Q: The target is a barstar (barnase inhibitor) domain-containing protein: MTELRVDLRGRRIETMKDFWDALDEPCGLPGWFGRNLDAWSDTIDTRGISEVIDSHDTLVIHVDARGLFAGNGWEARLLAETFDGDVNRLCVHPVA

The starting antibody Fv, numbered sequentially along each chain, is: VH: EVQLVESGGGLVQPGGSLRLSCAASGFTLEDNLMNWVRQAPGKGLEWVGQIFSLDGQTTTHYAESVKGRFTISRDDSKNSLYLQMNSLKTEDTAVYYCARLIPDPKDPRAYWGQGTTVTVSS VL: DIVMTQTPLSLSVTPGQPASISCKSSQSIVFNNEFTLLNWVLQKPGQSPQRLIYELSKRDSGVPDRFSGSGSGTDFTLKISRVEAEDVGVYYCMQDLRYPTFGQGTKLEIK

Predicted complex (target, then binder):
């Protein structure tokens, strides 16, 4: 069982745009990727969009609890809902 | 300084239609997840639906009791929220509120309008 | 859907005495293992709802400190240390983890 690990800790992620920018290369997102939650759900759940993601059994993304992920705003909640917590995981790490 | 003002309520027969409006000032509706909440006479609060725009895409969700009959929309040039209600039933009789319930990161406050009354009766 | 269940549904309190309202969620309402997304909303007679408490225990601006929220797991409590006449109305617990859902409401009256 192979895992795609995307570690974004230390990276400035203040907005959803920053999040999509951060995922472009490590997730092998095509230039036509829609950069929205529906497109993201298609990419990680339905698959058939990213060769990088599809070549792995699971996906885990690591972020710091700052910027977009510092609180419980509506955008962060909606993004978190796209991850099932099993095959696709978003890990928010406390900052010291 | 922040205001939400609902309008468009009234008396309508079962099977009829009505469009509610919510005018916002003091913040931008497009940047927020907005809700409609209703309250039947003598009853509790019931969530009706929501609208938000994220990454250039506008999304709506509805309570099962209104899905397929109600449509939420927003006019960003007027900073106004709408609830189009079709195929109305007597159980849709309620005061309808527009509200910001879920926090924006820059402003954690909740906002409620004054409500507008919809009566569905033959 | 996350079901919110309030008890009692009606409460009659002598002025100056404490009041306590319970709320139970059908499942966890914790976000990021950090935020318990429980709110308490008051609707005074003839008024629109107004939020009193958010994130379990945080008071909104202008809310007196005689109101306090607490809880653990799926069991939550709103306490009013000394009820005043202006506190009459219907109190709702509400979760906003996903689609907001409300408890049935607790009507507080002065006896």

A: Every structure and outcome here is a computed prediction, not a laboratory measurement.

Q: Does glutamate in place of light-chain Phe31 weaken or strengthen the grip on the target?

A: It strengthens the predicted grip, and this variant becomes the template for further substitutions. In CDR-L1, phenylalanine lies against the target's Asn72, Ala76, Arg77 and Ala80. Glutamate keeps the Arg77 contact and hydrogen-bonds to Asn72, so an acid may suit these polar and positive neighbours. The gain comes despite lost contacts nearby, including a hydrogen bond from light-chain Glu55 to target Asn72.

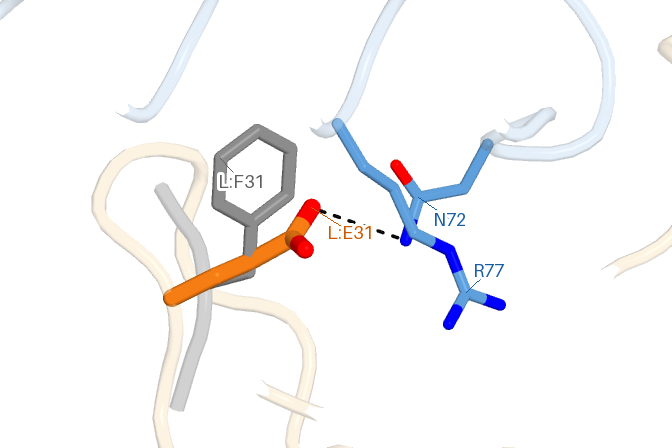
Glutamate (orange) in place of light-chain Phe31 (gray), with target Asn72 and Arg77 in blue and the old binder overlaid on the new pose. Throughout, dashed lines are the polar contacts of just the one model drawn; some don't hold up in repeat predictions, and the text doesn't count them.

Q: Good or bad for binding: tyrosine in place of both heavy-chain Phe52 and light-chain Phe35?

A: Good, by prediction, and both join the template. Heavy-chain residue 52, in CDR-H2, still rests on target Trp74 and Leu78, and light-chain residue 35 on target Asn72. Light-chain Arg98 loses its salt bridge to target Glu81. These contacts do not explain the gain, and neither added hydroxyl can be credited alone.

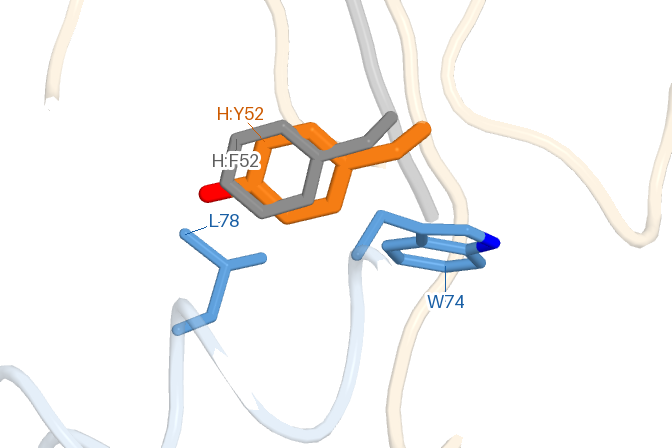
Tyrosine in place of heavy-chain Phe52, beside target Trp74 and Leu78.

Q: What would you anticipate from proline in place of heavy-chain Tyr52?

A: A large predicted decline, so tyrosine stays. Its ring covers the target's helical Trp74 and Leu78, whereas the proline variant cannot be placed reliably on the target. Proline removes that aromatic surface and may also distort CDR-H2.

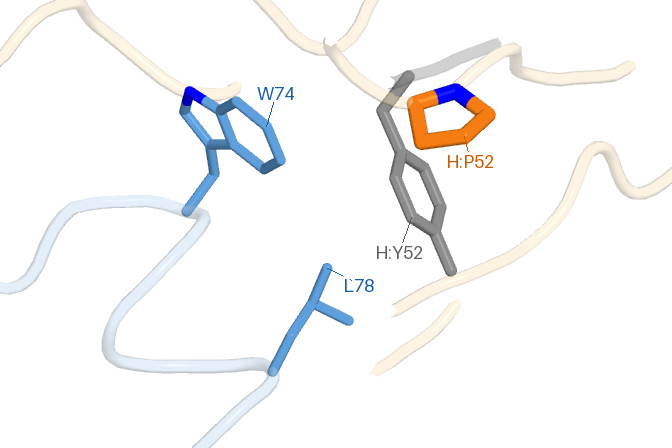
Proline in place of heavy-chain Tyr52, overlaid on the earlier pose with target Trp74 and Leu78.

Q: Threonine in place of heavy-chain Gln57: good idea or bad idea?

A: Neither, really. Predicted binding holds steady, and the template keeps glutamine. This CDR-H2 residue only grazes target Asn36, and the shorter threonine makes no lasting contact, so there seems little to lose.

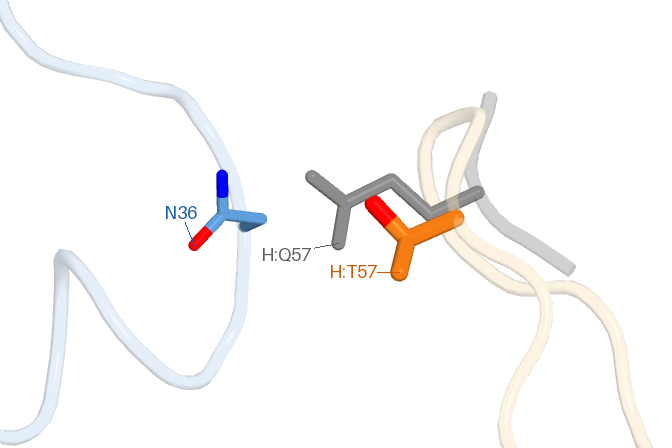
Threonine in place of heavy-chain Gln57, near target Asn36.

Q: Is the variant with threonine in place of heavy-chain Asp31 and tyrosine in place of heavy-chain Asp55 predicted to be the better binder?

A: No, it is predicted to be far worse, and both are dropped. In the template, Asp31 of CDR-H1 has a backbone hydrogen bond with target Trp74. Asp55 of CDR-H2 hydrogen-bonds to target Trp20 and nestles against it, Arg35 and Asn36. The variant has no dependable binding position. A bulky tyrosine may not fit the aspartate's niche, but this trial cannot separate the two substitutions.

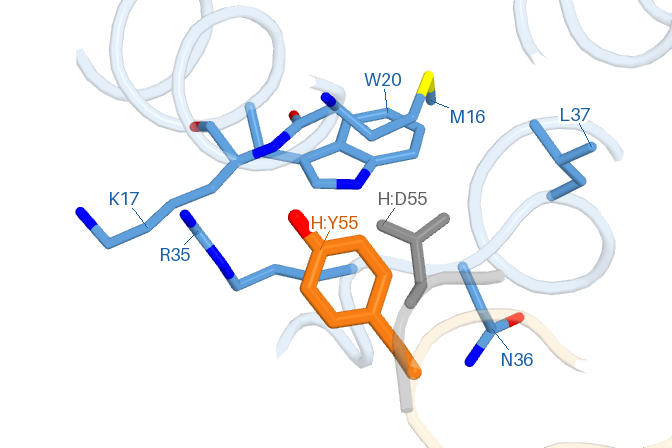
Tyrosine in place of heavy-chain Asp55, with target residues including Trp20, Arg35 and Asn36.

Q: Does tyrosine in place of light-chain Glu55 loosen or tighten the grip?

A: It greatly loosens the modelled grip, so glutamate stays. In the current template, this CDR-L2 acid forms a salt bridge with target Arg77. Tyrosine instead leans on target Gly71 and hydrogen-bonds to its backbone, apparently a poor exchange for the charge pair.

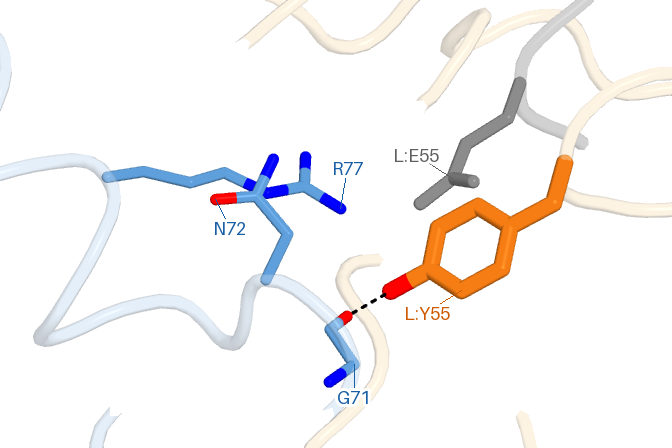
Tyrosine in place of light-chain Glu55, with target Gly71, Asn72 and Arg77.

Q: Good or bad: serine in place of heavy-chain Asn32, with aspartate in place of heavy-chain Ser53?

A: Neither, in the prediction, and the template is unchanged. Both positions, in CDR-H1 and CDR-H2 respectively, only brush target Trp74 before and after, which may explain the tolerance. Heavy-chain Pro103 gains contact with target Arg77, without evident benefit.

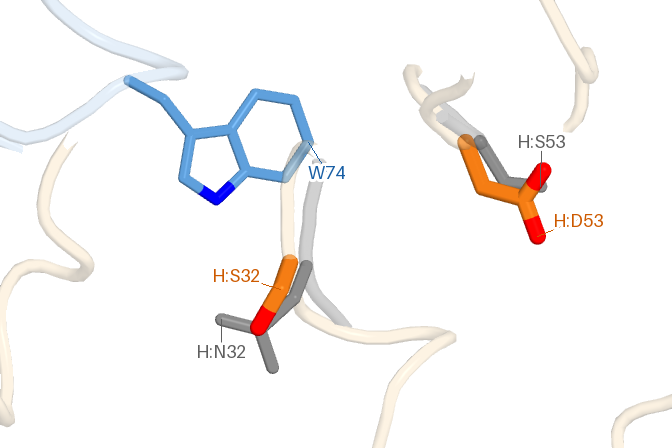
Serine in place of heavy-chain Asn32 and aspartate in place of heavy-chain Ser53, near target Trp74.

Q: What outcome would you expect from proline in place of heavy-chain Asp104?

A: A decline in computed binding, so aspartate remains. Proline at this CDR-H3 position presses on target Trp74, which aspartate hardly reaches, but the salt bridge between light-chain Glu55 and target Arg77 disappears. Stiffening the loop may unsettle its neighbours.

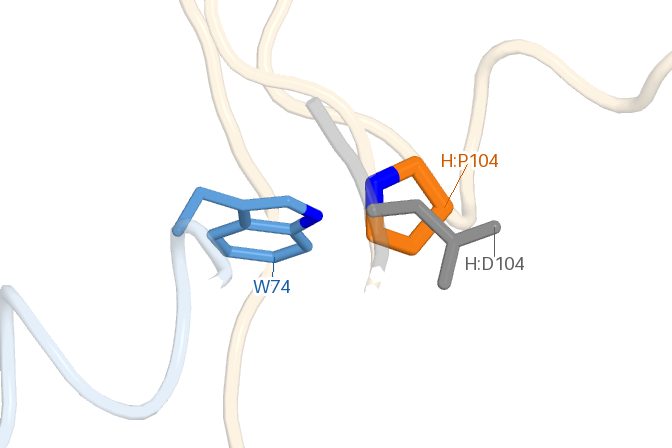
Proline in place of heavy-chain Asp104, beside target Trp74.

Q: Is aspartate in place of light-chain Asn32 a good idea or a bad one?

A: A bad one; predicted binding drops, and asparagine stays. This CDR-L1 residue trades a faint contact with target Ala80 for equally faint ones with Phe83 and Gly85, while light-chain Glu31 comes away from target Arg77. Repulsion between the adjacent acids may shift the loop.

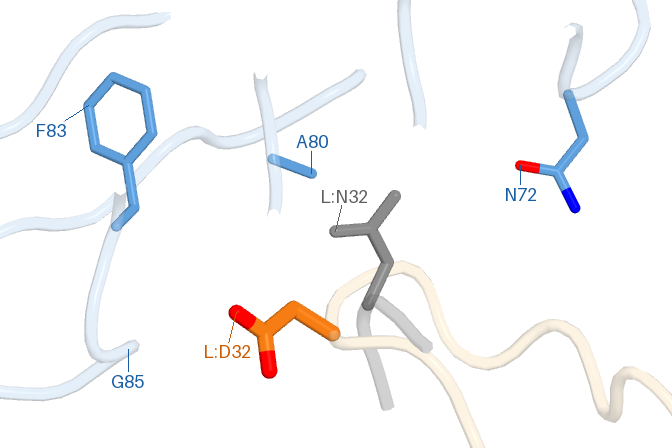
Aspartate in place of light-chain Asn32, with target Asn72, Ala80, Phe83 and Gly85.

Q: Does lysine in place of heavy-chain Pro105 give the better predicted binder?

A: Yes, it is predicted better, and lysine enters the template. Proline in CDR-H3 sits against target Ala70 and Gly73. Lysine lies along target Leu68 and Ala70, hydrogen-bonds to the backbone of Glu14 and forms a salt bridge with Glu75. Heavy-chain Pro103 also meets target Arg77. Lysine's reach and charge probably outweigh a new drawback, the closeness of heavy-chain Asp104 to the likewise negative target Glu75.

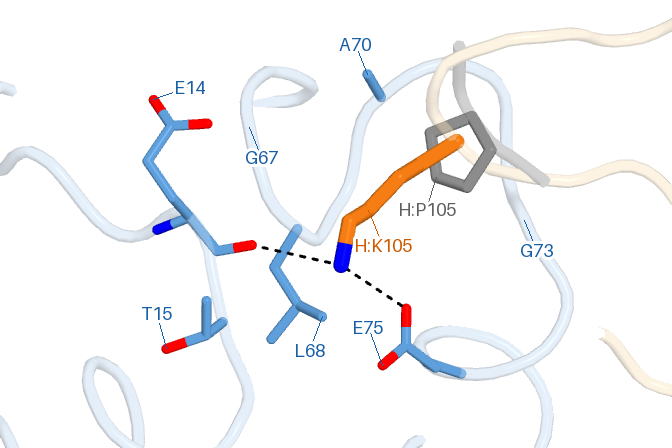
Lysine in place of heavy-chain Pro105, with target residues including Glu14, Leu68, Ala70 and Glu75.

Q: Is the grip weaker or stronger with histidine in place of heavy-chain Tyr52 and isoleucine in place of heavy-chain Ser53?

A: Weaker, as modelled, so neither is kept. Histidine still contacts target Trp74 and Leu78, and isoleucine, like serine, only skims Trp74. Heavy-chain Lys105 loses its hydrogen bond to target Glu14. That loss or the smaller ring could matter, but neither substitution is isolated.

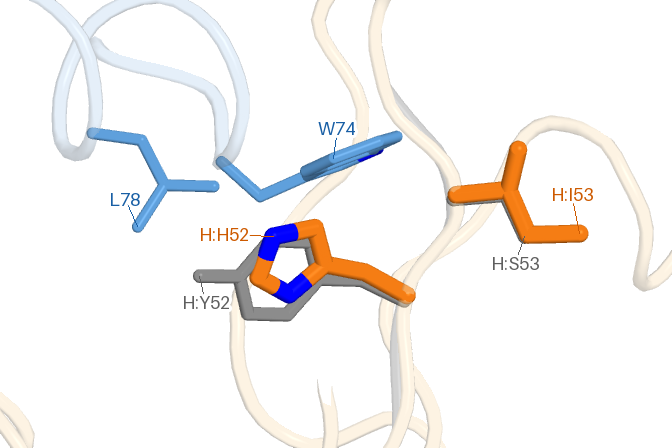
Histidine in place of heavy-chain Tyr52 and isoleucine in place of heavy-chain Ser53, with target Trp74 and Leu78.

Q: Good or bad for binding: asparagine in place of both heavy-chain Ile102 and heavy-chain Lys105?

A: Bad, by prediction, and the template stands. Isoleucine fits against target Trp74 and Arg77, which asparagine scarcely touches. At heavy-chain position 105, lysine's contacts give way to a hydrogen bond with the backbone of target Gly67. Heavy-chain Asp104 no longer crowds target Glu75, but the lost packing and salt bridge together probably cost more.

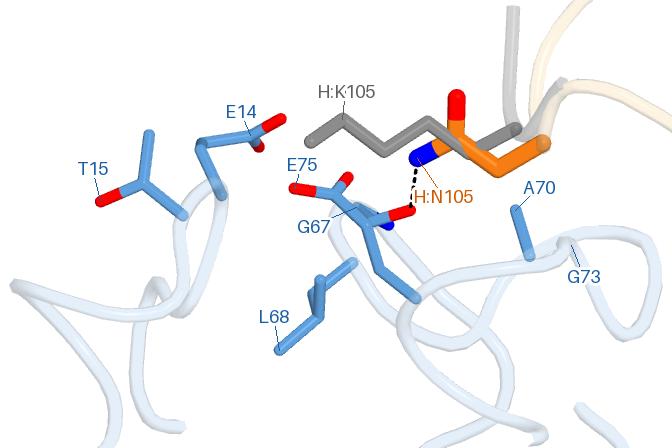
Asparagine in place of heavy-chain Lys105, with target residues including Glu14, Gly67 and Glu75.

Q: What would you anticipate from phenylalanine in place of light-chain Glu31, with valine in place of light-chain Pro100?

A: Essentially no predicted change, so neither is adopted. Phenylalanine gives up glutamate's hydrogen bond to target Asn72 but lies against Asn72, Arg77 and Ala80. Light-chain Glu55 now hydrogen-bonds to target Asn72 and light-chain Asn32 meets target Val92, while heavy-chain Lys105 leaves target Ala70. These shifts may balance out. Neither proline nor valine, in CDR-L3, steadily touches the target.

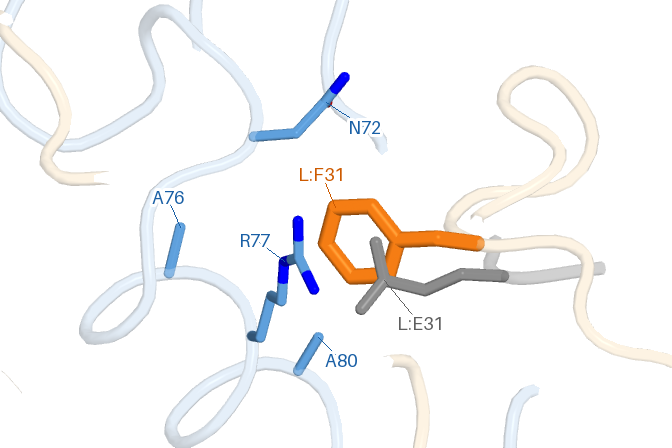
Phenylalanine in place of light-chain Glu31, with target Asn72, Ala76, Arg77 and Ala80.

Q: Phenylalanine in place of light-chain Glu31, now with isoleucine in place of light-chain Lys58: good idea or bad?

A: Bad; expected binding falls, and both are discarded. The contacts shift much as in the previous trial, though phenylalanine also reaches target Ala76 and heavy-chain Asp104 is no longer close to target Glu75. Position 58, in CDR-L2, has no stable target contact either way. The contacts do not explain why this pairing fares differently.

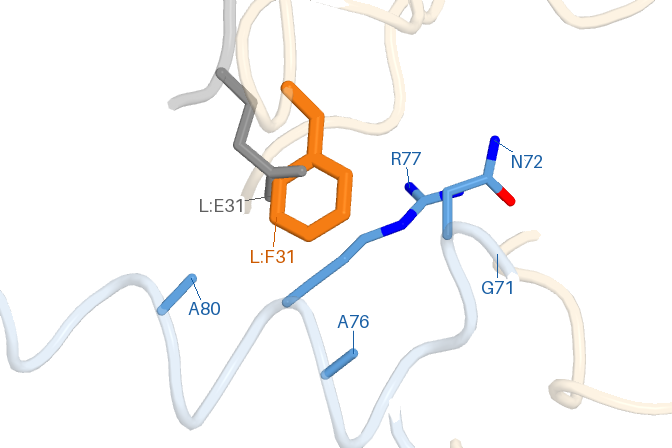
Phenylalanine in place of light-chain Glu31, with target Gly71, Asn72, Ala76, Arg77 and Ala80.

Q: Is the variant with glutamine in place of light-chain Asn32 predicted to bind better?

A: No, it is predicted comparable, and asparagine stays. Asparagine lightly touches target Ala80, Leu90 and Val92, whereas the longer glutamine hydrogen-bonds to the backbones of Ala80 and Phe83. Heavy-chain Leu54 gains contact with target Leu78, and light-chain Asn33 with target Val92. However, light-chain Glu31 loses its hydrogen bond to target Asn72, perhaps offsetting the gains.

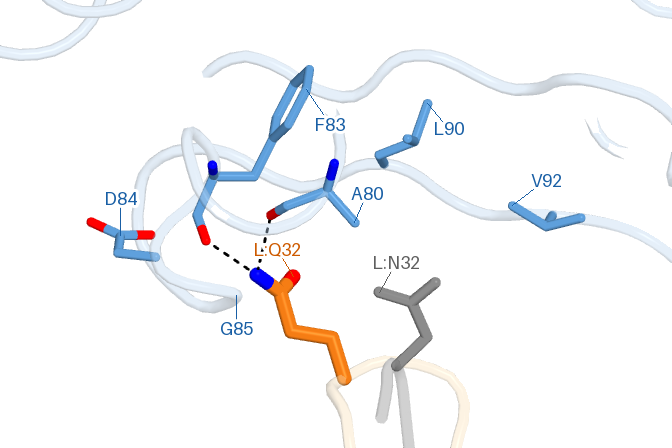
Glutamine in place of light-chain Asn32, with target residues including Ala80, Phe83, Leu90 and Val92.

Q: Which design is best overall?

A: The template carrying light-chain Glu31 and Tyr35 and heavy-chain Tyr52 and Lys105. It has a confidently modelled interface and is predicted to bind far better than the start: VH: EVQLVESGGGLVQPGGSLRLSCAASGFTLEDNLMNWVRQAPGKGLEWVGQIYSLDGQTTTHYAESVKGRFTISRDDSKNSLYLQMNSLKTEDTAVYYCARLIPDKKDPRAYWGQGTTVTVSS VL: DIVMTQTPLSLSVTPGQPASISCKSSQSIVENNEYTLLNWVLQKPGQSPQRLIYELSKRDSGVPDRFSGSGSGTDFTLKISRVEAEDVGVYYCMQDLRYPTFGQGTKLEIK

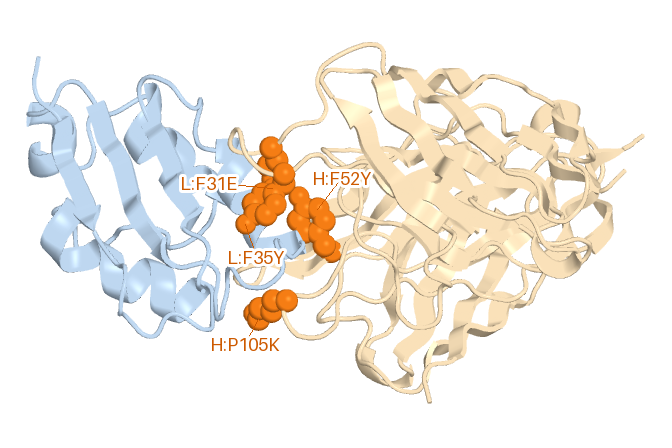
The final complex, with the target pale blue, the binder pale orange and side chains that differ from the start as orange spheres.

Q: What does this target want from a binder?

A: The predictions favor hydrophobic and aromatic side chains around target Trp74, supplied by heavy-chain Leu33, Tyr52, Leu54 and Ile102, with backbone hydrogen bonds from heavy-chain Asp31 and Pro103. Beside that core, they favor the small, polar heavy-chain Asp55 at target Trp20, and a long, positive side chain at heavy-chain position 105 to reach target Glu75 and the Glu14 backbone.

On the light chain, they favor complementary charges and hydrogen bonding: Glu31 by target Asn72 and Arg77, Asp96 paired with target Arg77, and Arg98 with target Glu81. Light-chain Glu55 also appears worth keeping, although its salt bridge comes and goes between models.

They disfavor proline at heavy-chain position 52 or 104, tyrosine at light-chain position 55 and aspartate at light-chain position 32. Tyrosine at heavy-chain position 55, histidine at 52 and asparagine at 102 and 105 are also suspect, though only from paired substitutions. An added contact need not improve predicted binding, especially when an existing salt bridge or hydrogen bond is lost along the way.